Editing a nanobody against an asparagine–oxo-acid transaminase

The surface this nanobody covers is a helix and the loop that follows it, where exposed methionine, leucine and alanine side chains lie among acidic residues and a histidine. It belongs to an asparagine–oxo-acid transaminase from Bacteroidota, and the sequence shown may be just one domain of the enzyme. All structures and binding effects here are computed, not measured, and may be mistaken.

Target sequence: MQVAFQRRKNLVVELARQIPGFKVSEPQGAFYLFPDASYYIGKSYGDRKIENSGDLAMYLLEVGHVACVGGGAFGAPNCIRLSYATSDENLKKAYERIKDALAKLK

Starting nanobody: DVQLQASGGGSVQAGGSLRLSCVASQNILSLLGMGWYRQVPGSQRERVALIAPGGIRYAGSVEGRFTISRDNAKNSIYLQMNNLKPEDSAVYYCRAISDDSYWGQGTQVTVSS

Here is the predicted structure of the unmutated complex.
Amino acid sequence: MQVAFQRRKNLVVELARQIPGFKVSEPQGAFYLFPDASYYIGKSYGDRKIENSGDLAMYLLEVGHVACVGGGAFGAPNCIRLSYATSDENLKKAYERIKDALAKLK
Amino acid sequence: DVQLQASGGGSVQAGGSLRLSCVASQNILSLLGMGWYRQVPGSQRERVALIAPGGIRYAGSVEGRFTISRDNAKNSIYLQMNNLKPEDSAVYYCRAISDDSYWGQGTQVTVSS
């Protein structure tokens, strides 16, 4: 039980730290990681301008097929909330999708 | 594989209203998000509205006039379109997002002056 959560926590931190521009701290609770994604705020893909973390979350959904939540609702306006309550394989796939979608922002 | 059936399009005079419906073949709670997109001939599809657990987003041109909603019991999303303008004329498509994107067949909306 606890071992599975700690292992998954370690994996998700490792994956998130490989994404250029994310600032990643150890998560304080279970199930969610809150990377600072301020590097991507202000960037665009075509006519989609990322003006806040909510816009970034919607971009990751539409282009990356990854569900997340903008941090503005949690008092962390530069962060996004990412769940890691899923399998290791799904986490790896999700983080590759995040990396690929973020790489398109200029 | 998600099947989507869109309906509710039609012709209306400027200032009028229409309500679009989209029914999904599977439980929409299992989807990452759903939305409405529109396309005029010769252009790319553009996002009109998107609904997801993280919130709702509208295109700036429709904000305040259009409302997306969902009914989990009916596996449906809706687009209430008020104060319609000729510029809103397009084929409207619903989209379901999961591992891939799935699209409905589209429904024509025509707004005349």
């Amino acid at each position: 039980m606890q071992v599975a959560f700690q292992r998954r926590k370690n994996l998700v931190v490792e994956l998130a730290r490989q994404i250029p521009g994310f600032k990643v701290s150890e998560p304080q609770g279970a199930f969610y990681l809150f990377p600072d994604a301020s590097y991507y705020i202000g960037k665009s893909y075509g006519d989609r301008k990322i003006e806040n973390s909510g816009d970034l979350a919607m971009y990751l959904l539409e282009v990356g097929h990854v569900a997340c939540v903008g941090g503005g609702a949690f008092g962390a306006p530069n962060c996004i909330r990412l769940s890691y309550a899923t399998s290791d394989e799904n986490l790896k796939k999700a983080y590759e999708r995040i990396k690929d979608a973020l790489a398109k922002l200029k | 594989d998600v099947q989507l059936q869109a309906s509710g399009g039609g012709s209306v005079q400027a200032g009028g209203s229409l309500r679009l419906s989209c029914v999904a073949s599977q439980n929409i709670l299992s989807l990452l998000g759903m939305g409405w997109y529109r396309q005029v001939p010769g252009s790319q599809r553009e996002r009109v509205a998107l609904i997801a657990p993280g919130g709702i987003r509208y295109a700036g041109s429709v904000e305040g006039r259009f409302t997306i909603s969902r009914d989990n019991a009916k596996n449906s999303i809706y687009l209430q379109m008020n104060n319609l303008k000729p510029e809103d004329s397009a084929v409207y498509y619903c989209r379901a997002i999961s591992d891939d994107s799935y699209w409905g067949q589209g429904t024509q909306v025509t707004v005349s002056s």

Residues are numbered sequentially along each chain, not by an antibody scheme. In the starting model, the binder's CDR2 lays L50 against target M58, L61 and E62, while its R57 forms a salt bridge with target D55. Framework residues Y37 and R47, along with R95 of CDR3, engage target E62. The binder's L32, in CDR1, rests on target H65 and A67, and CDR3 gathers around that histidine through I97, S98, D99 and S101.

Every edit is made to the binder. Each trial starts from the best design so far, called the incumbent, and is compared with it.

Trial 1 is D100→K/S101→D, and the predicted call is better. In CDR3, S101 hydrogen bonds to target H65, whereas the new aspartate lies against the histidine. Position 100 only grazes H65 with either side chain. The pair moves a negative charge one step along the loop, which may suit the histidine, though neither edit can be credited alone. Both carry forward.

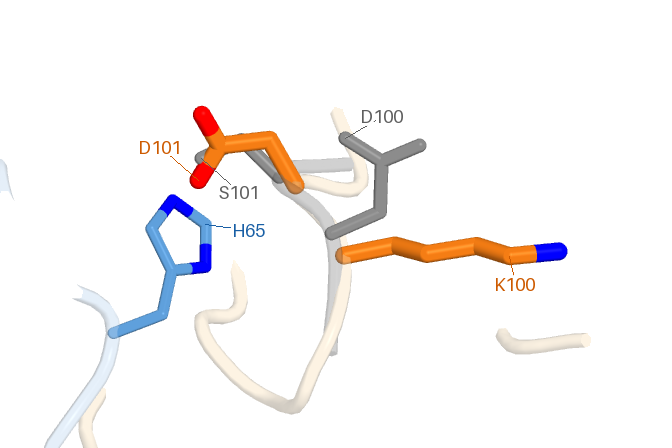
D100→K and S101→D beside target H65, with old side chains in gray, new ones in orange and target residues in blue. Dashes in these pictures mark polar contacts in a single prediction; the text goes by what most predictions agree on, which may be fewer bonds.

In trial 2, the L50→E/S98→Y variant, predicted affinity falls sharply relative to the incumbent. The model cannot place this variant reliably, so its contacts are unknown. In the incumbent, L50 sits against target L61 and E62, and the backbone of S98 hydrogen bonds to target H65. A glutamate at 50 would put a negative charge beside both a hydrophobic side chain and another acid, a plausible cause, although the bulky tyrosine may contribute.

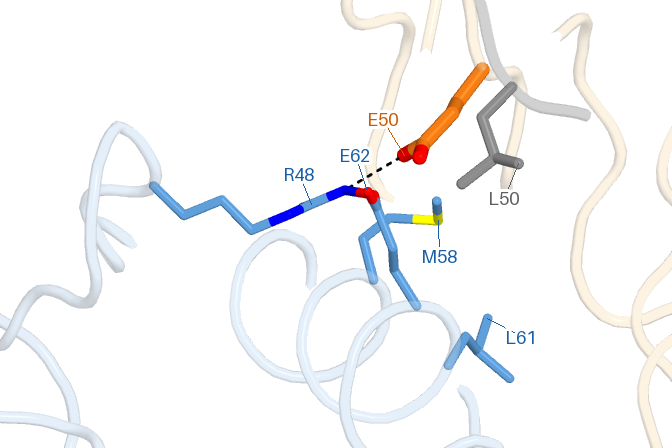
L50→E with target R48, M58, L61 and E62.

With L31→I/G54→A in trial 3, binding is expected to increase. Position 31 in CDR1 makes no lasting contact before or after. In CDR2, the glycine at 54 brushes target M58 and C68, and alanine extends that light touch to target A57 and V69. Elsewhere, binder L32 gains contact with target L61, A52 with target M58, and R95 a hydrogen bond to target H65. The added methyl may help the binder settle onto this nonpolar patch, but the isoleucine could also act indirectly. Both edits join the incumbent.

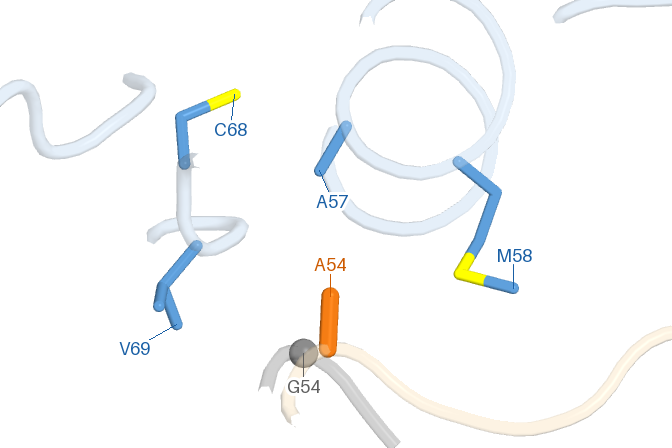
G54→A with target A57, M58, C68 and V69.

Trial 4 is L32→G/S98→L/D99→S, and the predicted call is worse. Glycine gives up the leucine's packing against target L61 and A67, leaving only a faint touch on L61. In CDR3, the backbone hydrogen bonds from position 98 to target H65 and from 99 to target R97 disappear. Binder R95 trades its bond to H65 for a salt bridge with target E62. Stripping the side chain from 32 probably leaves hydrophobic surface uncovered, though the three effects cannot be separated.

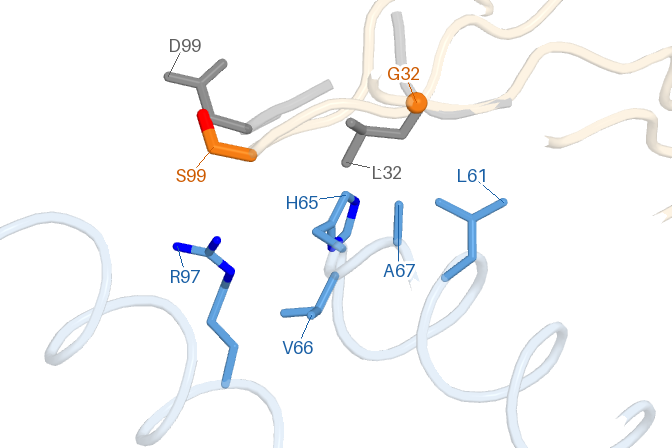
L32→G and D99→S with target L61, H65, V66, A67 and R97.

For trial 5, G55→T/R57→K/R95→L, predicted affinity falls. Threonine adds packing against target M58, and lysine keeps the salt bridge to target D55 but lacks the arginine's hydrogen bond to the backbone of target G54. Leucine at 95 cannot reproduce the hydrogen bonds to target H65 and the E62 backbone, and it loses steady contact altogether. The lost polar anchors seem to outweigh the extra packing.

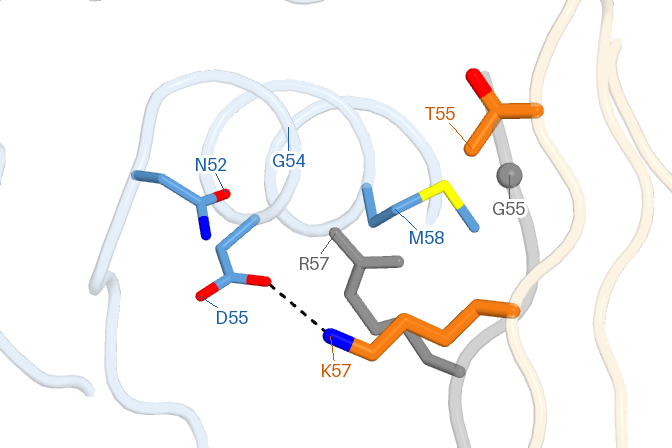
G55→T and R57→K with target N52, G54, D55 and M58.

Once D99→S/D101→M is made in trial 6, binding is expected to decrease greatly. Methionine still lies against target H65 but without the hydrogen bond that D101 makes in the incumbent, and S99 loses the backbone bond to target R97. The whole binder shifts: its L32 moves from target L61 toward C68 and V69, and its Y37 no longer bonds to target E62. This suggests that CDR3's polar contacts help set the orientation of the entire nanobody.

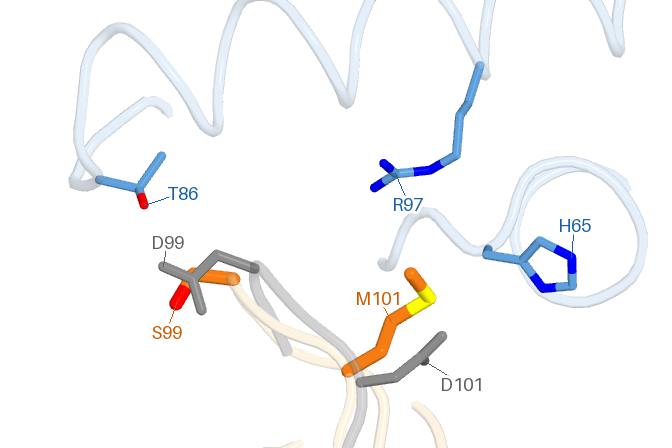
D99→S and D101→M with target H65, T86 and R97, the old binder overlaid on the new pose.

Trial 7 is R95→Q/S98→V, and the predicted call is much worse. Glutamine is polar, but shorter than arginine and uncharged, and it merely skims target H65 where R95 bonds to both H65 and the backbone of target E62. V98 loses its backbone bond to H65 and only brushes target A67. Weakening the hold on the histidine from two positions is a likely explanation.

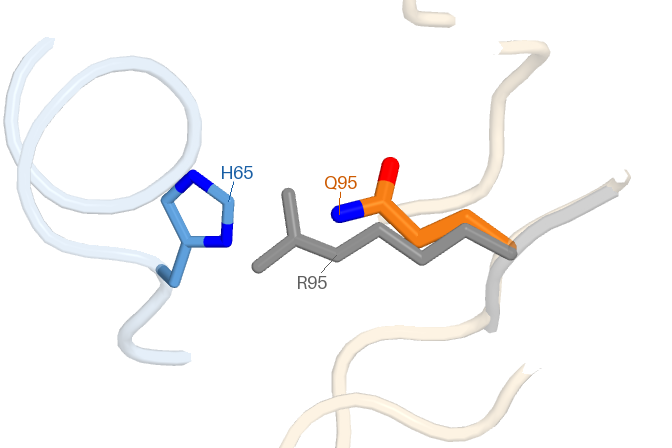
R95→Q near target H65, with the old binder overlaid on the new pose.

For trial 8, I56→W/K100→L, predicted affinity drops steeply. Position 56 in CDR2 hardly reaches target M58 as either residue. L100 comes to rest against target N90 in place of the lysine's slight contact with H65, and binder A52 loses its packing with M58. These modest contact changes do not explain so large a drop.

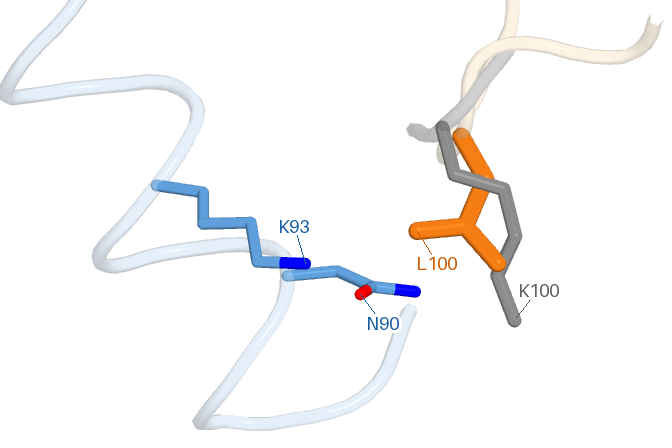
K100→L with target N90 and K93, the old binder overlaid on the new pose.

With S98→G/K100→D/D101→S in trial 9, binding is expected to weaken markedly. This undoes trial 1 and adds a flexible glycine to CDR3. The hydrogen bonds from 98 and 101 to target H65 vanish, and S101 finds no steady partner. The binder slides much as in trial 6, again breaking the bond between its Y37 and target E62. Both variants remove D101, which points to that aspartate as an anchor without proving it.

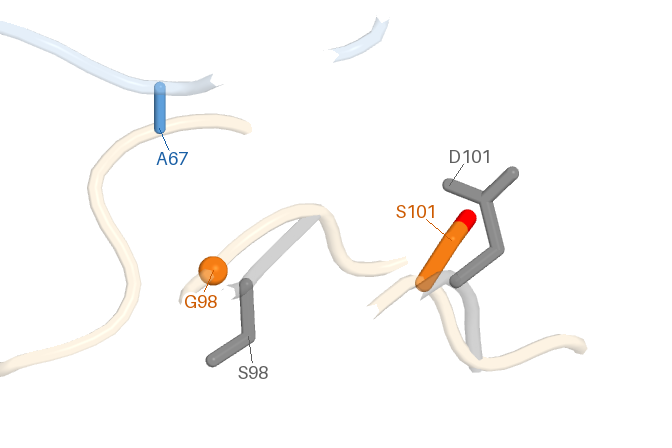
S98→G and D101→S with target A67, the old binder overlaid on the new pose.

Trial 10 is L50→I/A52→S/D101→F, and the predicted call is much worse. No dependable binding arrangement emerges, so only the old contacts offer clues. L50 and A52 both cover target M58, and the edits change the branching of one and make the other polar. Phenylalanine, meanwhile, cannot supply the aspartate's hydrogen bond to target H65. Any of these could be responsible.

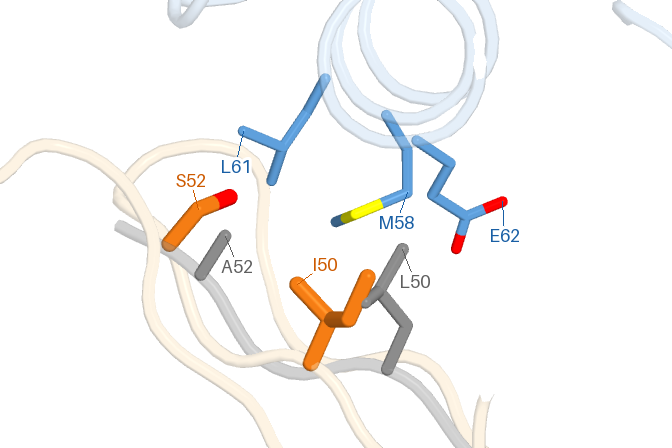
L50→I and A52→S with target M58, L61 and E62.

For trial 11, R57→M/S98→Q/D101→N, predicted affinity falls a long way. Methionine lies against target R48 and M58 but forfeits the salt bridge to target D55 and the bond to the backbone of target G54. Q98 keeps the backbone bond to target H65, yet N101 scarcely contacts the histidine and binder R95 loses its bond to it. Since asparagine is close to aspartate in shape, charge may matter at 101, as it may at 57.

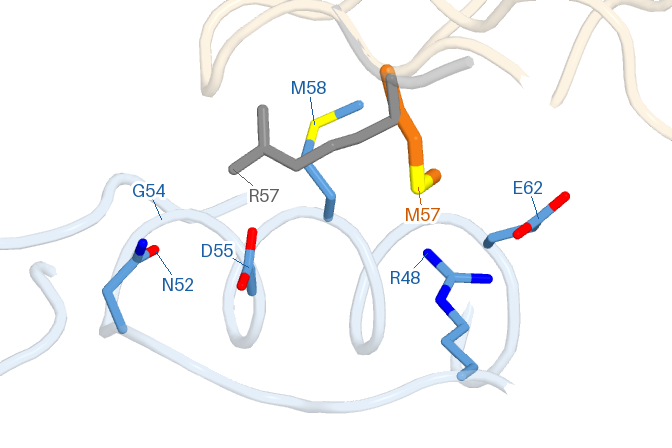
R57→M with target R48, N52, G54, D55, M58 and E62.

Once L32→F/S98→R/D101→E is made in trial 12, binding is expected to decrease greatly. F32 leaves target L61 and A67, and neither R98 nor E101 retains a hydrogen bond to target H65. The binder moves, taking its R57 away from target D55 and close to the like charge of target R48. Glutamate preserves the charge at 101, so its extra length may be a poor fit, though the other larger side chains could equally drive the shift.

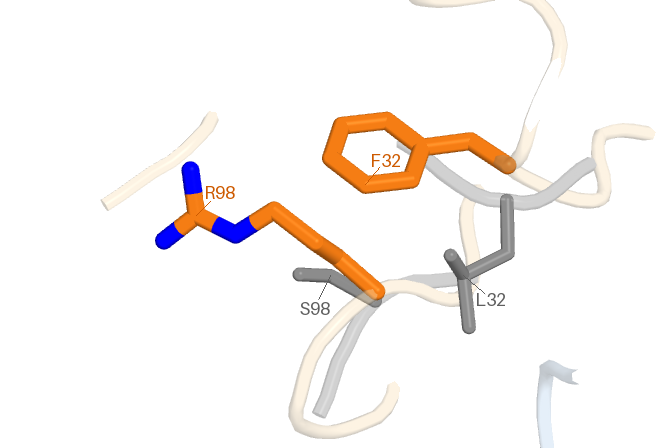
L32→F and S98→R, with the old binder overlaid on the new pose and no target residue near enough to draw.

Trial 13 is I56→R/R57→G/I97→L, and the predicted call is much worse. Leucine at 97 keeps the packing against target L61 and H65 and adds E62. Glycine at 57, however, loses the salt bridge to target D55 and most of the contact with target M58. The new arginine at 56 only grazes M58, so a positive charge one position over apparently cannot stand in for R57.

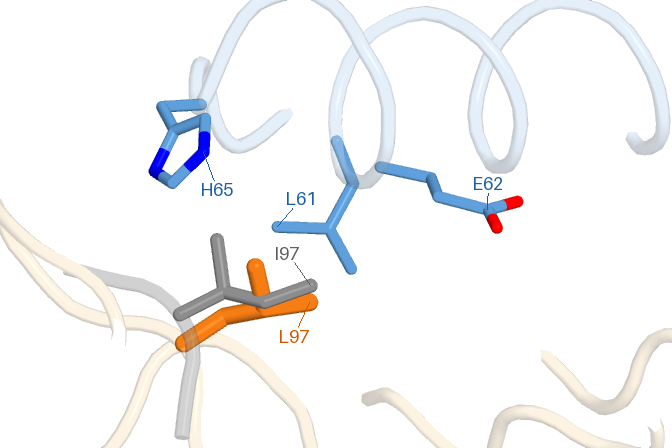
I97→L with target L61, E62 and H65.

For trial 14, L32→Y/S98→L/D99→K, predicted affinity rises. The tyrosine lies against target H65 and A67, where leucine covered L61 and A67. K99 hydrogen bonds to target N90, replacing the backbone bond to target R97, and binder A54 gains packing with target M58. L98 gives up the backbone bond to H65, so that bond is dispensable here. Because S98→L also appears in trial 4, the different outcome likely comes from positions 32 and 99, perhaps through a ring covering the histidine and a long side chain reaching N90. All three edits carry forward.

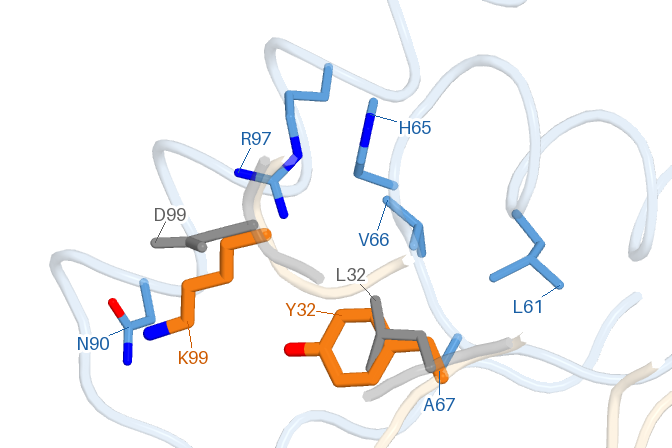
L32→Y and D99→K with target L61, H65, V66, A67, N90 and R97.

With A54→F/I56→F in trial 15, binding is expected to decrease. F54 packs against target A57 and M58 but loses the alanine's contact with target V69, while F56 stays at the fringe of M58. Binder Y32 gains contact with target L61 and L98 regains the backbone bond to target H65, so the contacts do not clearly explain the decline. The site at 54 may simply suit a methyl better than a ring.

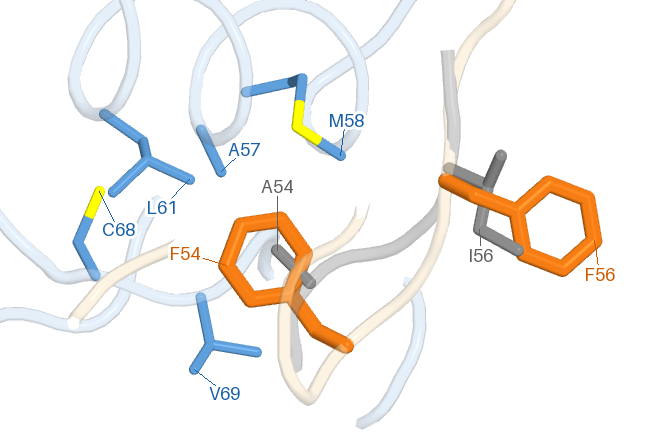
A54→F and I56→F with target A57, M58, L61, C68 and V69.

Trial 16 is Y32→T/G33→Y/L50→F, and the predicted call is much worse. The model gives no trustworthy placement. The edits remove the ring lying against target H65 and A67, introduce a large residue where glycine just reaches target L61, and enlarge the side chain against target M58 and E62. Crowding at the center of the interface is a reasonable guess.

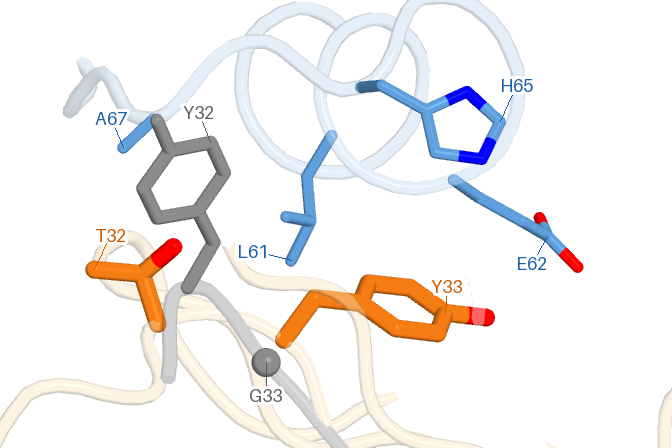
Y32→T and G33→Y with target L61, E62, H65 and A67, the variant overlaid on the earlier design's pose.

For trial 17, Y32→F/D101→T, predicted affinity falls sharply. As in trial 12, F32 makes no lasting contact, and threonine only skims target H65 where aspartate bonds to it. Binder A54 also loses target V69. An aromatic ring alone may not suffice at 32, but both phenylalanine variants also replace D101, so the value of the tyrosine's hydroxyl remains unsettled.

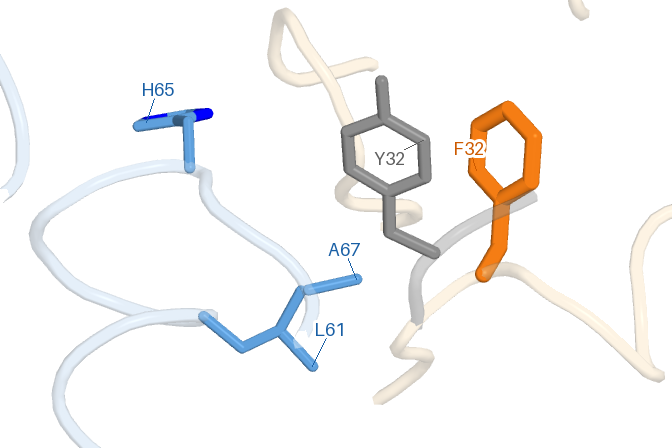
Y32→F with target L61, H65 and A67.

The best design overall is the one from trial 14, carrying L31→I/L32→Y/G54→A/S98→L/D99→K/D100→K/S101→D. It is predicted to bind far better than the starting nanobody, and its interface is modelled with confidence.

Final nanobody: DVQLQASGGGSVQAGGSLRLSCVASQNILSIYGMGWYRQVPGSQRERVALIAPAGIRYAGSVEGRFTISRDNAKNSIYLQMNNLKPEDSAVYYCRAILKKDYWGQGTQVTVSS

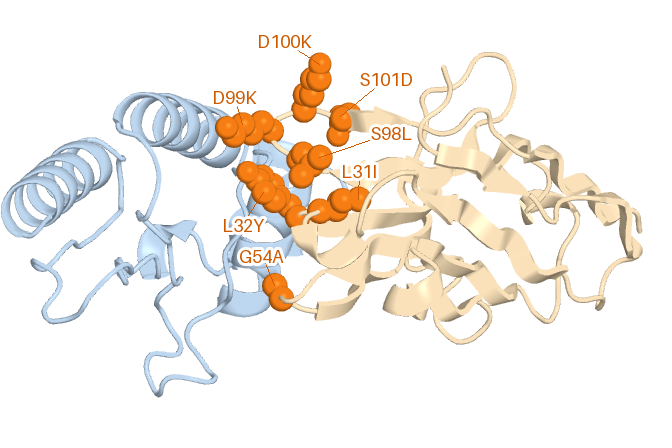
The whole final complex, with the target in pale blue, the binder in pale orange and side chains that differ from the start as orange spheres.

Against this target, the predictions favor a snug nonpolar center held by well-placed polar contacts. Binder L50 and the small A52 and A54 cover target M58, with A54 also reaching V69, while binder I97 covers target L61. The target's acids are met by binder R57 at D55, and by Y37, R47 and R95 at E62. Around target H65, the favored combination is tyrosine at 32 and aspartate at 101, with lysine at 99 reaching out to target N90.

The predictions disfavor removing the positive charge at 57, replacing R95, L50 or D101, and adding aromatic bulk at 33, 54 or 56. Even close relatives of aspartate at 101 appear only in variants predicted to bind much more weakly. Since every trial combines edits, these preferences are inferences from recurring patterns, and none is an isolated effect of one residue.